# Substitutions in a minibinder for a PqqD family chaperone

The target, a lasso peptide biosynthesis PqqD family chaperone from Streptomyces: MTVKLRGHVSLAPTEDGVALLDEDSGDYWALNPTGAVVLRTLLDGGTPGEATRQIAQEYSVDAGTAQHDVEELVAALRRARLIETTPGGPQGDDPR

The starting binder, 84 residues long: MKKAKSLLLQMEVIIGGKIYRGSIPVPNKMLDDILEALKEISEKINPLVSSKNKHTPYLVRIFFDEDKEELIDVFELIKEKEKQ

A model of the two together, with the target as the first chain:
Amino acid sequence: MTVKLRGHVSLAPTEDGVALLDEDSGDYWALNPTGAVVLRTLLDGGTPGEATRQIAQEYSVDAGTAQHDVEELVAALRRARLIETTPGGPQGDDPR
Amino acid sequence: MKKAKSLLLQMEVIIGGKIYRGSIPVPNKMLDDILEALKEISEKINPLVSSKNKHTPYLVRIFFDEDKEELIDVFELIKEKEKQ
């Protein structure tokens, strides 16, 4: 799975996370620090599994909770039309 | 007291499948005020959800809506004016 920002979305860091501007709708979106880590990992070419492990380690939460939270955030970002996902990319999130 | 309308930033915090809503009025048509409001929203969201959610990722939607004429209070949410 490959994740990219949509073409009309601009990203700006904030003190506690990241802001996204949707230049088509005029909506602003913000992520808290944990959400910024997830989004940054995915935009850098990482998988949801890598984001899950990073969140679980960095914030001392169990992997199951982190996986659910990452999945919920990705779904929210996609529903908001802030990201595009491409399933035909790398192996996806099968950790093996 | 309906002289000027303000930009109303609506905010929706989406966390764990729940949505929390609030509004922050900002001065009209000032881009710098919008950037300042985003910074201030980040700080205010942390207290609203911090009891359980420091480690949980959340997404905040911030969008403009037409304000009904809360013009007198538009500056109270901006920290430089709320103490005046």
């Amino acid at each position: 799975m490959t994740v990219k920002l949509r073409g009309h979305v601009s990203l700006a860091p904030t003190e506690d996370g990241v802001a996204l501007l949707d230049e088509d709708s005029g909506d602003y979106w913000a992520l808290n620090p944990t959400g910024a880590v997830v989004l940054r990992t995915l935009l850098d070419g990482g998988t949801p599994g890598e984001a899950t492990r990073q969140i679980a380690q960095e914030y001392s939460v169990d992997a199951g909770t982190a996986q659910h939270d990452v999945e919920e955030l990705v779904a929210a970002l996609r529903r908001a039309r802030l990201i595009e996902t491409t399933p035909g990319g790398p192996q996806g999130d099968d950790p093996r | 007291m309906k002289k000027a309308k303000s930009l109303l930033l609506q905010m929706e915090v989406i966390i764990g499948g729940k949505i929390y809503r609030g509004s922050i009025p900002v001065p009209n048509k000032m881009l710098d005020d919008i950037l300042e409001a985003l910074k201030e929203i980040s700080e205010k969201i942390n207290p609203l959800v911090s009891s359980k959610n420091k480690h949980t990722p959340y997404l905040v939607r911030i969008f403009f809506d037409e304000d009904k004429e809360e013009l007198i209070d538009v500056f109270e949410l901006i920290k430089e004016k709320e103490k005046q």

The site centres on a target strand, D27 to L31. The binder's third strand pairs with it through backbone hydrogen bonds, while its first helix rests on target Y28. The binder loop at 54 to 58 passes target N32 and reaches the helices bearing target T34, Y59, D69 and L73.

All structures and outcomes here are computed predictions, unverified by measurement. Each mutant is compared with its parent, the best binder up to that point.

## 1. P57Q+Y58N+R61Y

With P57Q+Y58N+R61Y, is the binder predicted to become less sticky toward the target?

Yes, less sticky, so the parent stays. In the parent, P57 sits against target T34, D69 and L73, Y58 lies on target N32, and R61 forms a salt bridge with target D27. The mutant has no reliable pose. Losing proline's rigidity, the aromatic ring at 58 or the charge could each contribute.

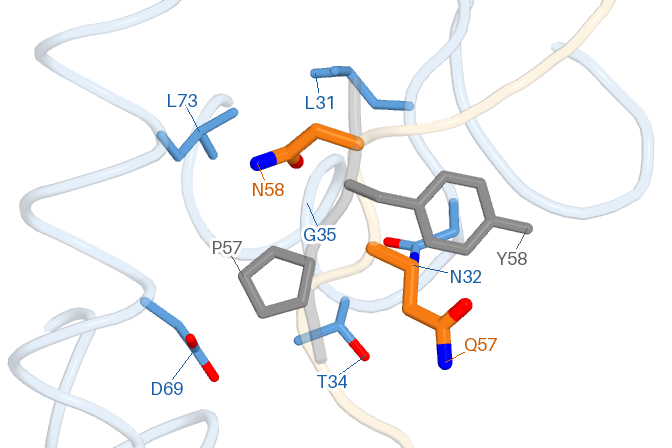
Y58N and P57Q near target N32, T34, D69 and L73, with old side chains gray, new ones orange and target residues blue. Throughout, dashed lines are the polar contacts of just the one model drawn; the description keeps to bonds found in a majority of the models.

## 2. K39Y+T56Y+R61W

If you try K39Y+T56Y+R61W, what outcome for binding do you anticipate?

A predicted decline, and the parent is kept. Binder K39 has no lasting contact to lose, and T56 bonds to target N32 through its backbone. R61W again removes the charge facing target D27, a plausible cost, but the mutant's placement is too uncertain to assign blame.

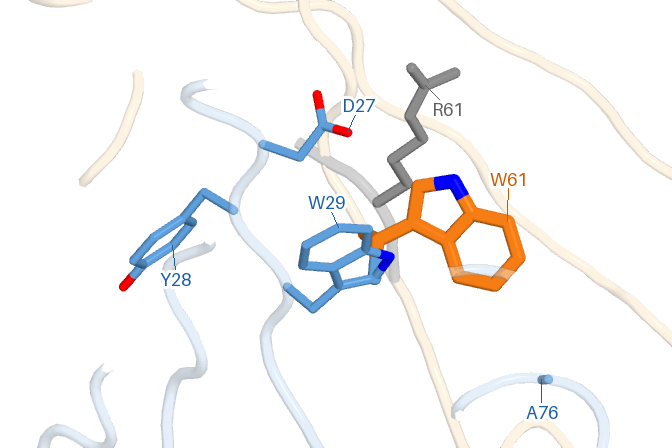
R61W with target D27, Y28 and W29.

## 3. T56I+L59I+I62F

Is the interaction with the target likely to be reinforced by T56I+L59I+I62F?

Yes, it is predicted to be reinforced, and this mutant becomes the parent. Binder I56 keeps the backbone bond to target N32 and adds contact with target D69. Binder I59 stays on target W29 and L31, trading target A76, L77 and L82 for L73. Binder F62 preserves both strand pairing and packing with target Y28, and binder P57 gains target V38. A closer hydrophobic fit may explain the gain, though no substitution is isolated.

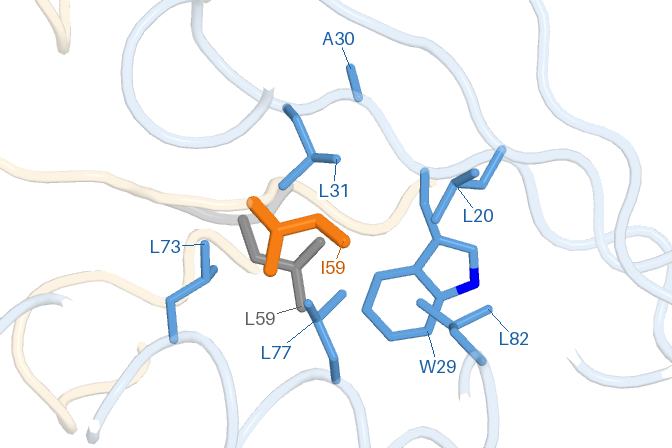
L59I among target W29, L31, L73, L77 and L82.

## 4. K39F+P57Y+I59M

True or false: with K39F+P57Y+I59M, the binder is no longer expected to bind as well as the parent.

True; predicted binding is far weaker, and the parent stands. No dependable pose emerges. The parent's P57 and I59 both nestle against target L73, where a bulky tyrosine and a longer methionine may fit poorly. Its K39 only grazes target Y28.

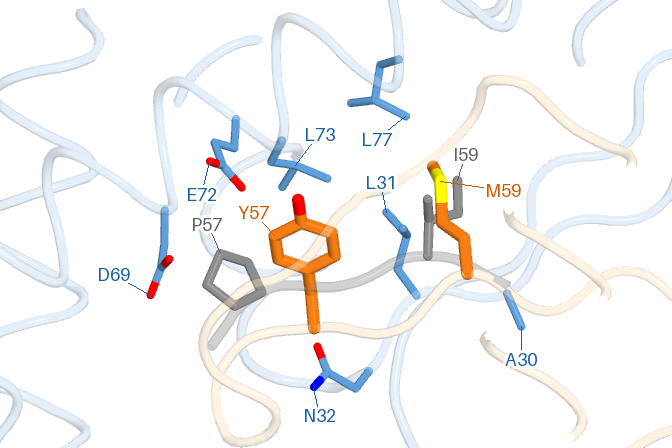
P57Y and I59M near target L31, N32, D69 and L73.

## 5. N46R+L48I+H55Y+E82L

Suppose N46R+L48I+H55Y+E82L is present. Is this predicted to be a poorer binder?

No, a better one in the model, and all four substitutions carry forward. Where binder N46 only brushes the target, R46 forms a salt bridge with target D16 and leans on target P33. Binder Y55 keeps histidine's contacts with target Y59 and V61, and takes over from binder K54 in making a backbone bond to target T34.

Binder L82 newly meets target A12, position 48 still has no steady contact, and binder P57 loses target V38. The added charge pair and nonpolar contact probably help, in unknown shares.

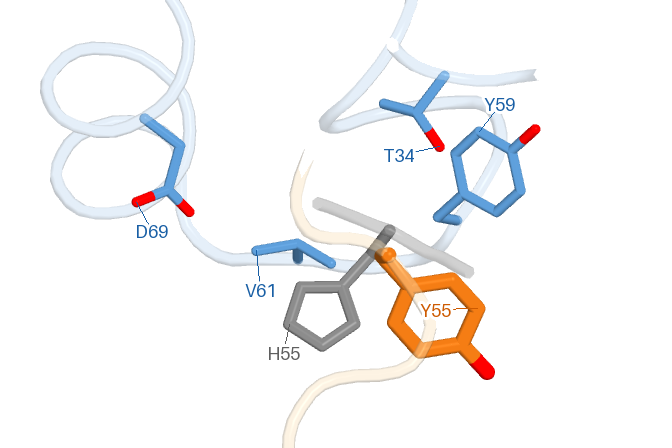
H55Y with target T34, Y59, V61 and D69.

## 6. G16D+V26L+Y58F+F75L

Does G16D+V26L+Y58F+F75L make the modelled binder less sticky?

Yes, much less sticky by prediction, so it is set aside. Binder D16 puts a negative charge beside target E72, which glycine only skims, making repulsion a reasonable suspect. Binder F58 and L75 retain their contacts with target N32 and G26 respectively, and binder L26 makes no steady contact. Binder Y55 also loses its backbone bond to target T34.

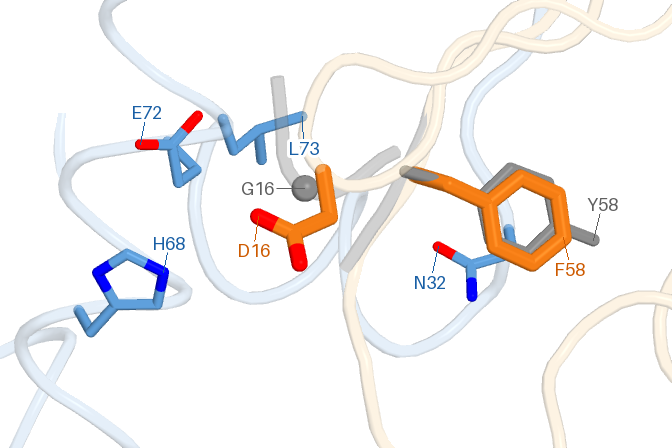
Y58F and G16D near target N32, H68 and E72.

## 7. S42I

What do you expect S42I to do to binding?

A large improvement is predicted, giving a new parent. Binder S42, on the first helix, hardly reaches target A30, whereas isoleucine lies against target A30, L31 and N32. A larger nonpolar side chain plausibly fills spare room beside the paired strands. Elsewhere, binder K39 gains a salt bridge to target D16 and binder N53 a hydrogen bond to target D69, while binder L35 and I56 lose contact with target Y28 and D69 respectively.

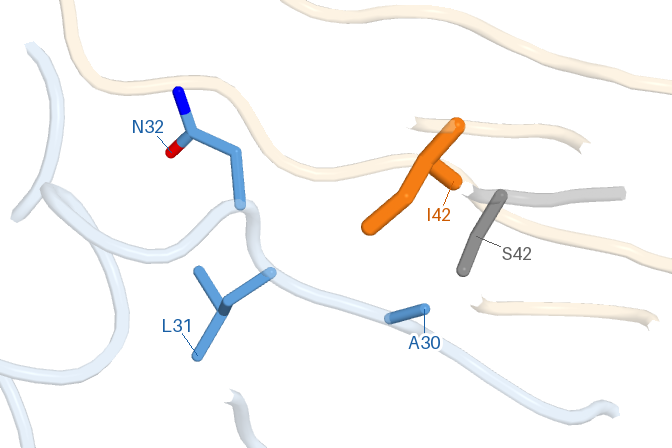
S42I with target A30, L31 and N32.

## 8. I56L+Y58L+V60A+F62Y

Is I56L+Y58L+V60A+F62Y likely to strengthen the interaction?

No, it is predicted to undermine it severely, and the parent remains. In the parent, these positions make backbone hydrogen bonds to target N32, A30 and Y28; the mutant cannot be placed with confidence. Side chains may help hold that backbone in register, and alanine favors strands less than valine does, but the cause is unresolved.

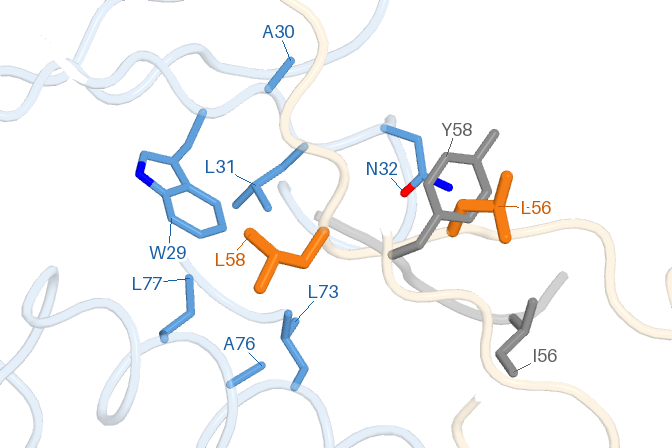
Y58L and I56L near target A30, L31, N32 and L73.

## 9. V60I

True or false: V60I leaves predicted binding weaker than the parent's.

False; it is expected to bind about as well, and the parent is unchanged. Either residue pairs its backbone with target A30. Both are β-branched and suit a strand, and the extra carbon finds no new target contact.

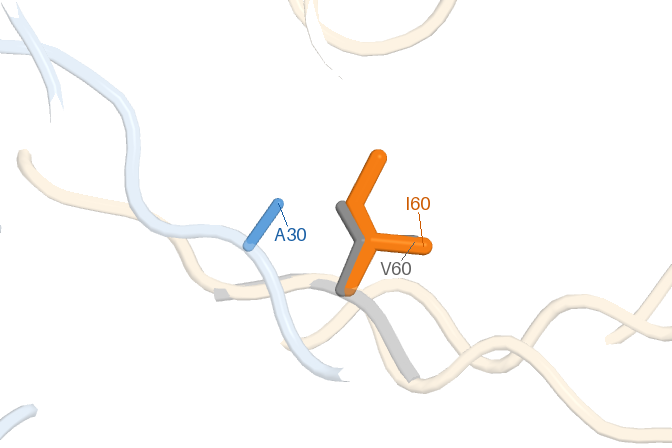
V60I beside target A30.

## 10. V60I+E76K+K79I

Suppose the binder carries V60I+E76K+K79I. Does its modelled binding become poorer?

No, modelled binding improves, and this becomes the parent. Two second-helix positions without steady contacts join the interface: binder K76 lies along target L21 and E23, and binder I79 settles among target A12, A19, L21 and Y28, a largely nonpolar patch suited to isoleucine. Since V60I alone is neutral, this pair probably supplies the gain.

The pose also shifts. Binder I14 meets target W29, binder I56 regains target D69, and binder R46 replaces K39 as the partner of target D16. Binder I34 and I42 leave target Y28 and N32 respectively.

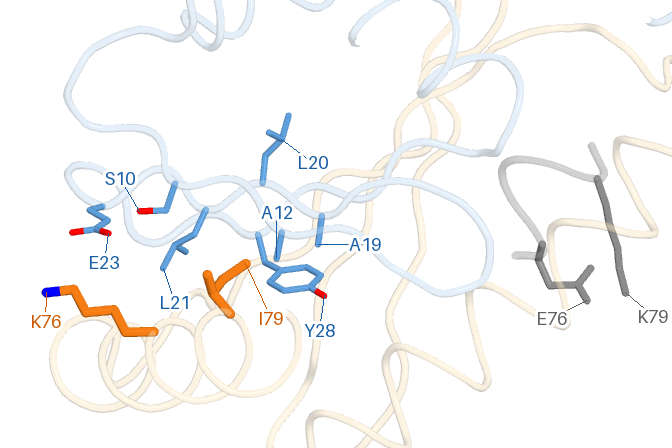
K79I and E76K near target A12, A19, L21, E23 and Y28, with the old binder laid onto the new pose.

## 11. I72K

With I72K, should we expect a less sticky binder?

Yes, it is computed to be far less sticky, and the parent is retained. Binder I72 touches target E23 and G26; lysine keeps only the latter and forms no salt bridge with the glutamate. Binder I42, F75 and K76 also lose target A30, L21 and E23 respectively, suggesting that packing loosens more widely in this particular mutant.

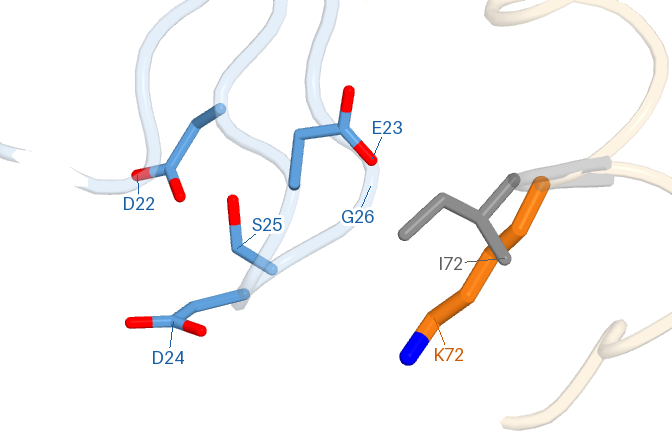
I72K beside target D22 through G26.

## 12. I14F+P57E+I59H+K68N

If you introduce I14F+P57E+I59H+K68N, how do you expect binding to respond?

With a steep predicted decline, so nothing carries forward. The pose is uncertain, leaving only the parent's contacts as clues. Binder I14 and I59 share target W29, and histidine makes that region more polar. P57E may bring an acid near target D69, while K68N removes a lysine that bonds to target D27 and the backbone of target S25.

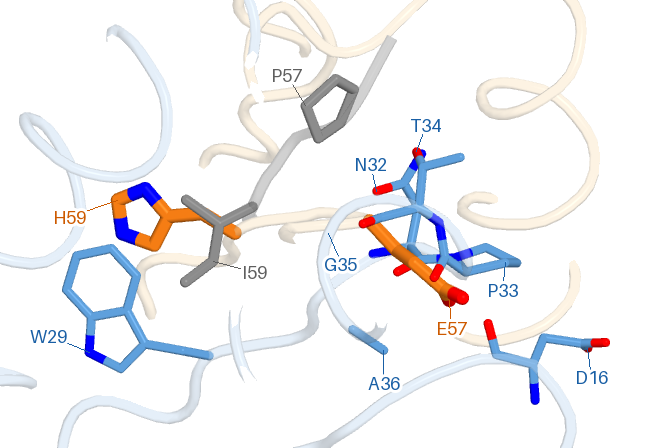
I59H and P57E near target W29, N32, P33 and T34, with the mutant laid onto the parent's pose.

## 13. V26A+D65I+I72K

Is the interaction likely to be reinforced by V26A+D65I+I72K?

No, it is predicted to stay about as it is, and the parent stays too. Binder positions 26 and 65 have no steady target contact before or after. Here binder K72 keeps target G26 and hydrogen bonds to the backbone of target E23. The accompanying substitutions apparently offset the cost of I72K alone, though the contacts do not show how they do so.

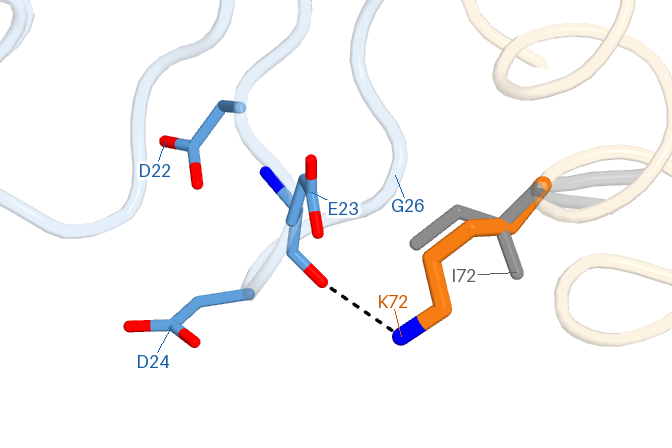
I72K with target D22, E23, D24 and G26.

## 14. K83F

True or false: with K83F, the binder is predicted to bind less well than the parent.

True, far less well in the model, so K83 is kept. That lysine rests on target A12, whereas phenylalanine goes to target L31, N32 and P33 in a shifted pose. Binder N53 and I79 gain contacts, but L38 leaves target Y28, I42 leaves target A30, and R46 loses its salt bridge to target D16. The ring's new contacts seem to cost more valuable ones.

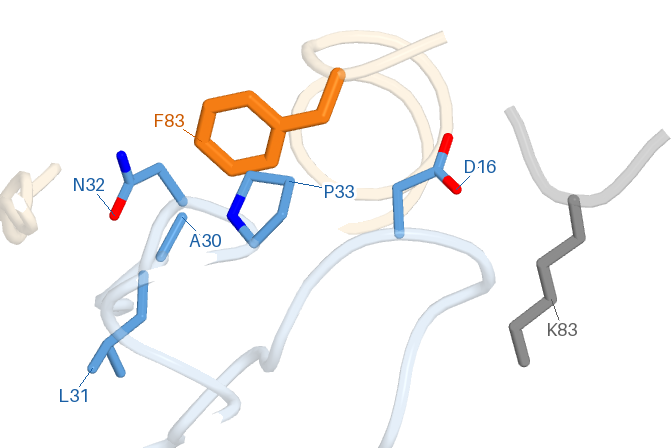
K83F near target D16, L31, N32 and P33, with the old binder laid onto the new pose.

## 15. K2S

Suppose K2S is present. Is a poorer binder expected?

No, predicted binding is about as good as before, and the parent is kept. Neither residue at this loop position steadily touches the target.

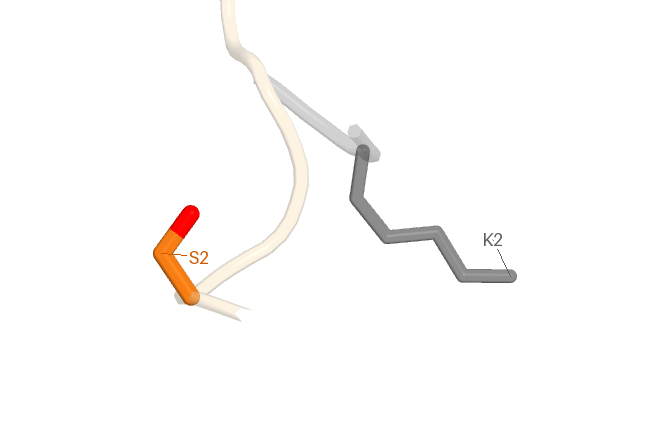
K2S, with the old binder laid onto the new pose and no target residue close enough to draw.

## 16. F62Y+I72V+K76M+I78T

Does F62Y+I72V+K76M+I78T reduce the binder's predicted stickiness?

Yes, the predicted loss is large, and the parent stands. Its F62 and I78 both lie against target Y28, while its I72 and K76 cover target L21, E23 and G26. The mutant finds no trustworthy pose. Added hydroxyls around target Y28 may disturb packing, but the shorter side chain at 72 or the lost charge at 76 could also matter.

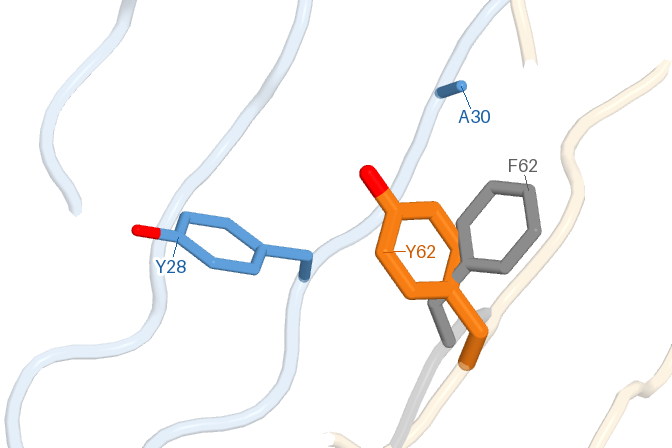
F62Y with target Y28 and A30.

## 17. S6T

What outcome for binding do you anticipate from S6T?

Essentially no predicted change, so S6 stays. Threonine adds a methyl group at a loop position that has no lasting target contact in either form.

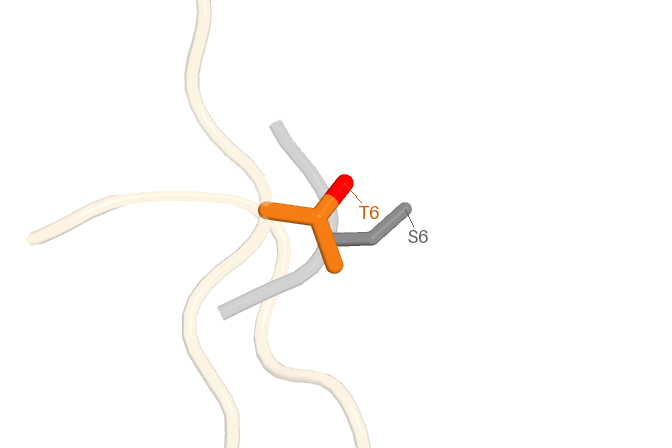
S6T, with no target residue near enough to show.

## 18. I14P+Y58W+K83R

Is I14P+Y58W+K83R likely to reinforce the interaction?

No, it is predicted to weaken it greatly, and the parent remains. Binder P14 loses isoleucine's contact with target W29 and, lacking a backbone NH, may disrupt the binder's first strand. Binder W58 preserves the bonds to target N32, R83 adds one to the backbone of target L11, and binder L82 reaches target A12. However, binder I56 and I79 lose target D69 and Y28 respectively. Proline is a likely cause, but is not tested alone.

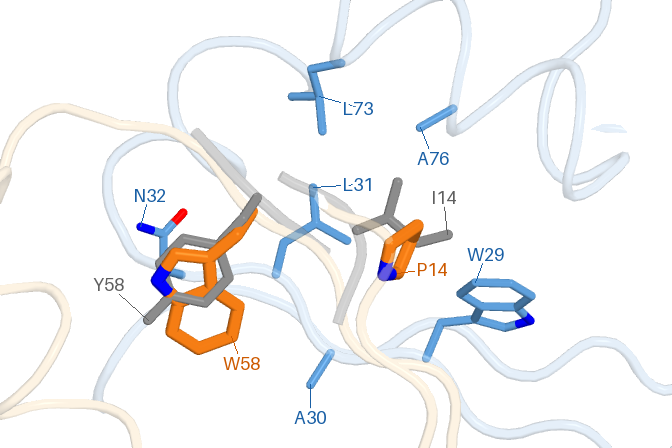
Y58W and I14P near target W29, L31 and N32.

## What this target wants from a binder

The best design is mutant 10, predicted to bind far better than the start. It carries S42I+N46R+L48I+H55Y+T56I+L59I+V60I+I62F+E76K+K79I+E82L.

Its sequence: MKKAKSLLLQMEVIIGGKIYRGSIPVPNKMLDDILEALKEIIEKIRPIVSSKNKYIPYIIRFFFDEDKEELIDVFKLIIEKLKQ

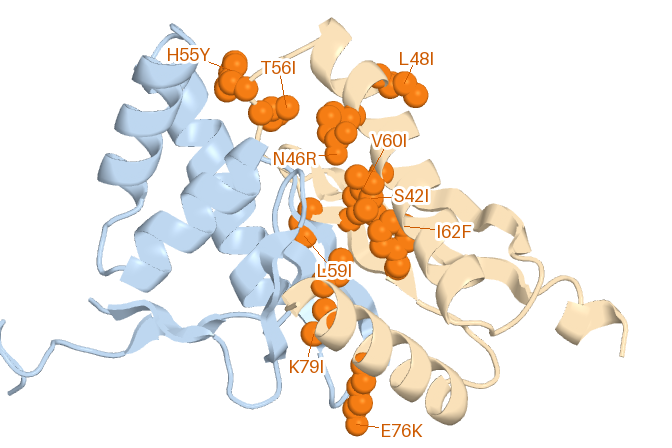
The final complex, with the target pale blue, the binder pale orange and side chains that differ from the start as orange spheres.

The predictions favor a binder backbone at 58 to 62 paired with target N32, A30 and Y28, carrying tyrosine at 58, isoleucine at 59, valine or isoleucine at 60 and phenylalanine at 62. Just before it, binder Y55, I56 and P57 cover the target's helices.

They also favor nonpolar packing around that strand. The clearest case is binder I42 against target A30. Binder I79 on the patch around target A19 and L21, with K76 beside it, is supported as part of a group. At the edges, positive side chains at binder 46, 61 and 68 complement target D16 and D27.

The predictions argue against phenylalanine at binder 83 and against lysine at 72 as a lone change. With less certainty, because the substitutions come in groups, they discourage replacing binder P57 or R61, or placing an acid at 16, proline at 14 or tyrosine at 62.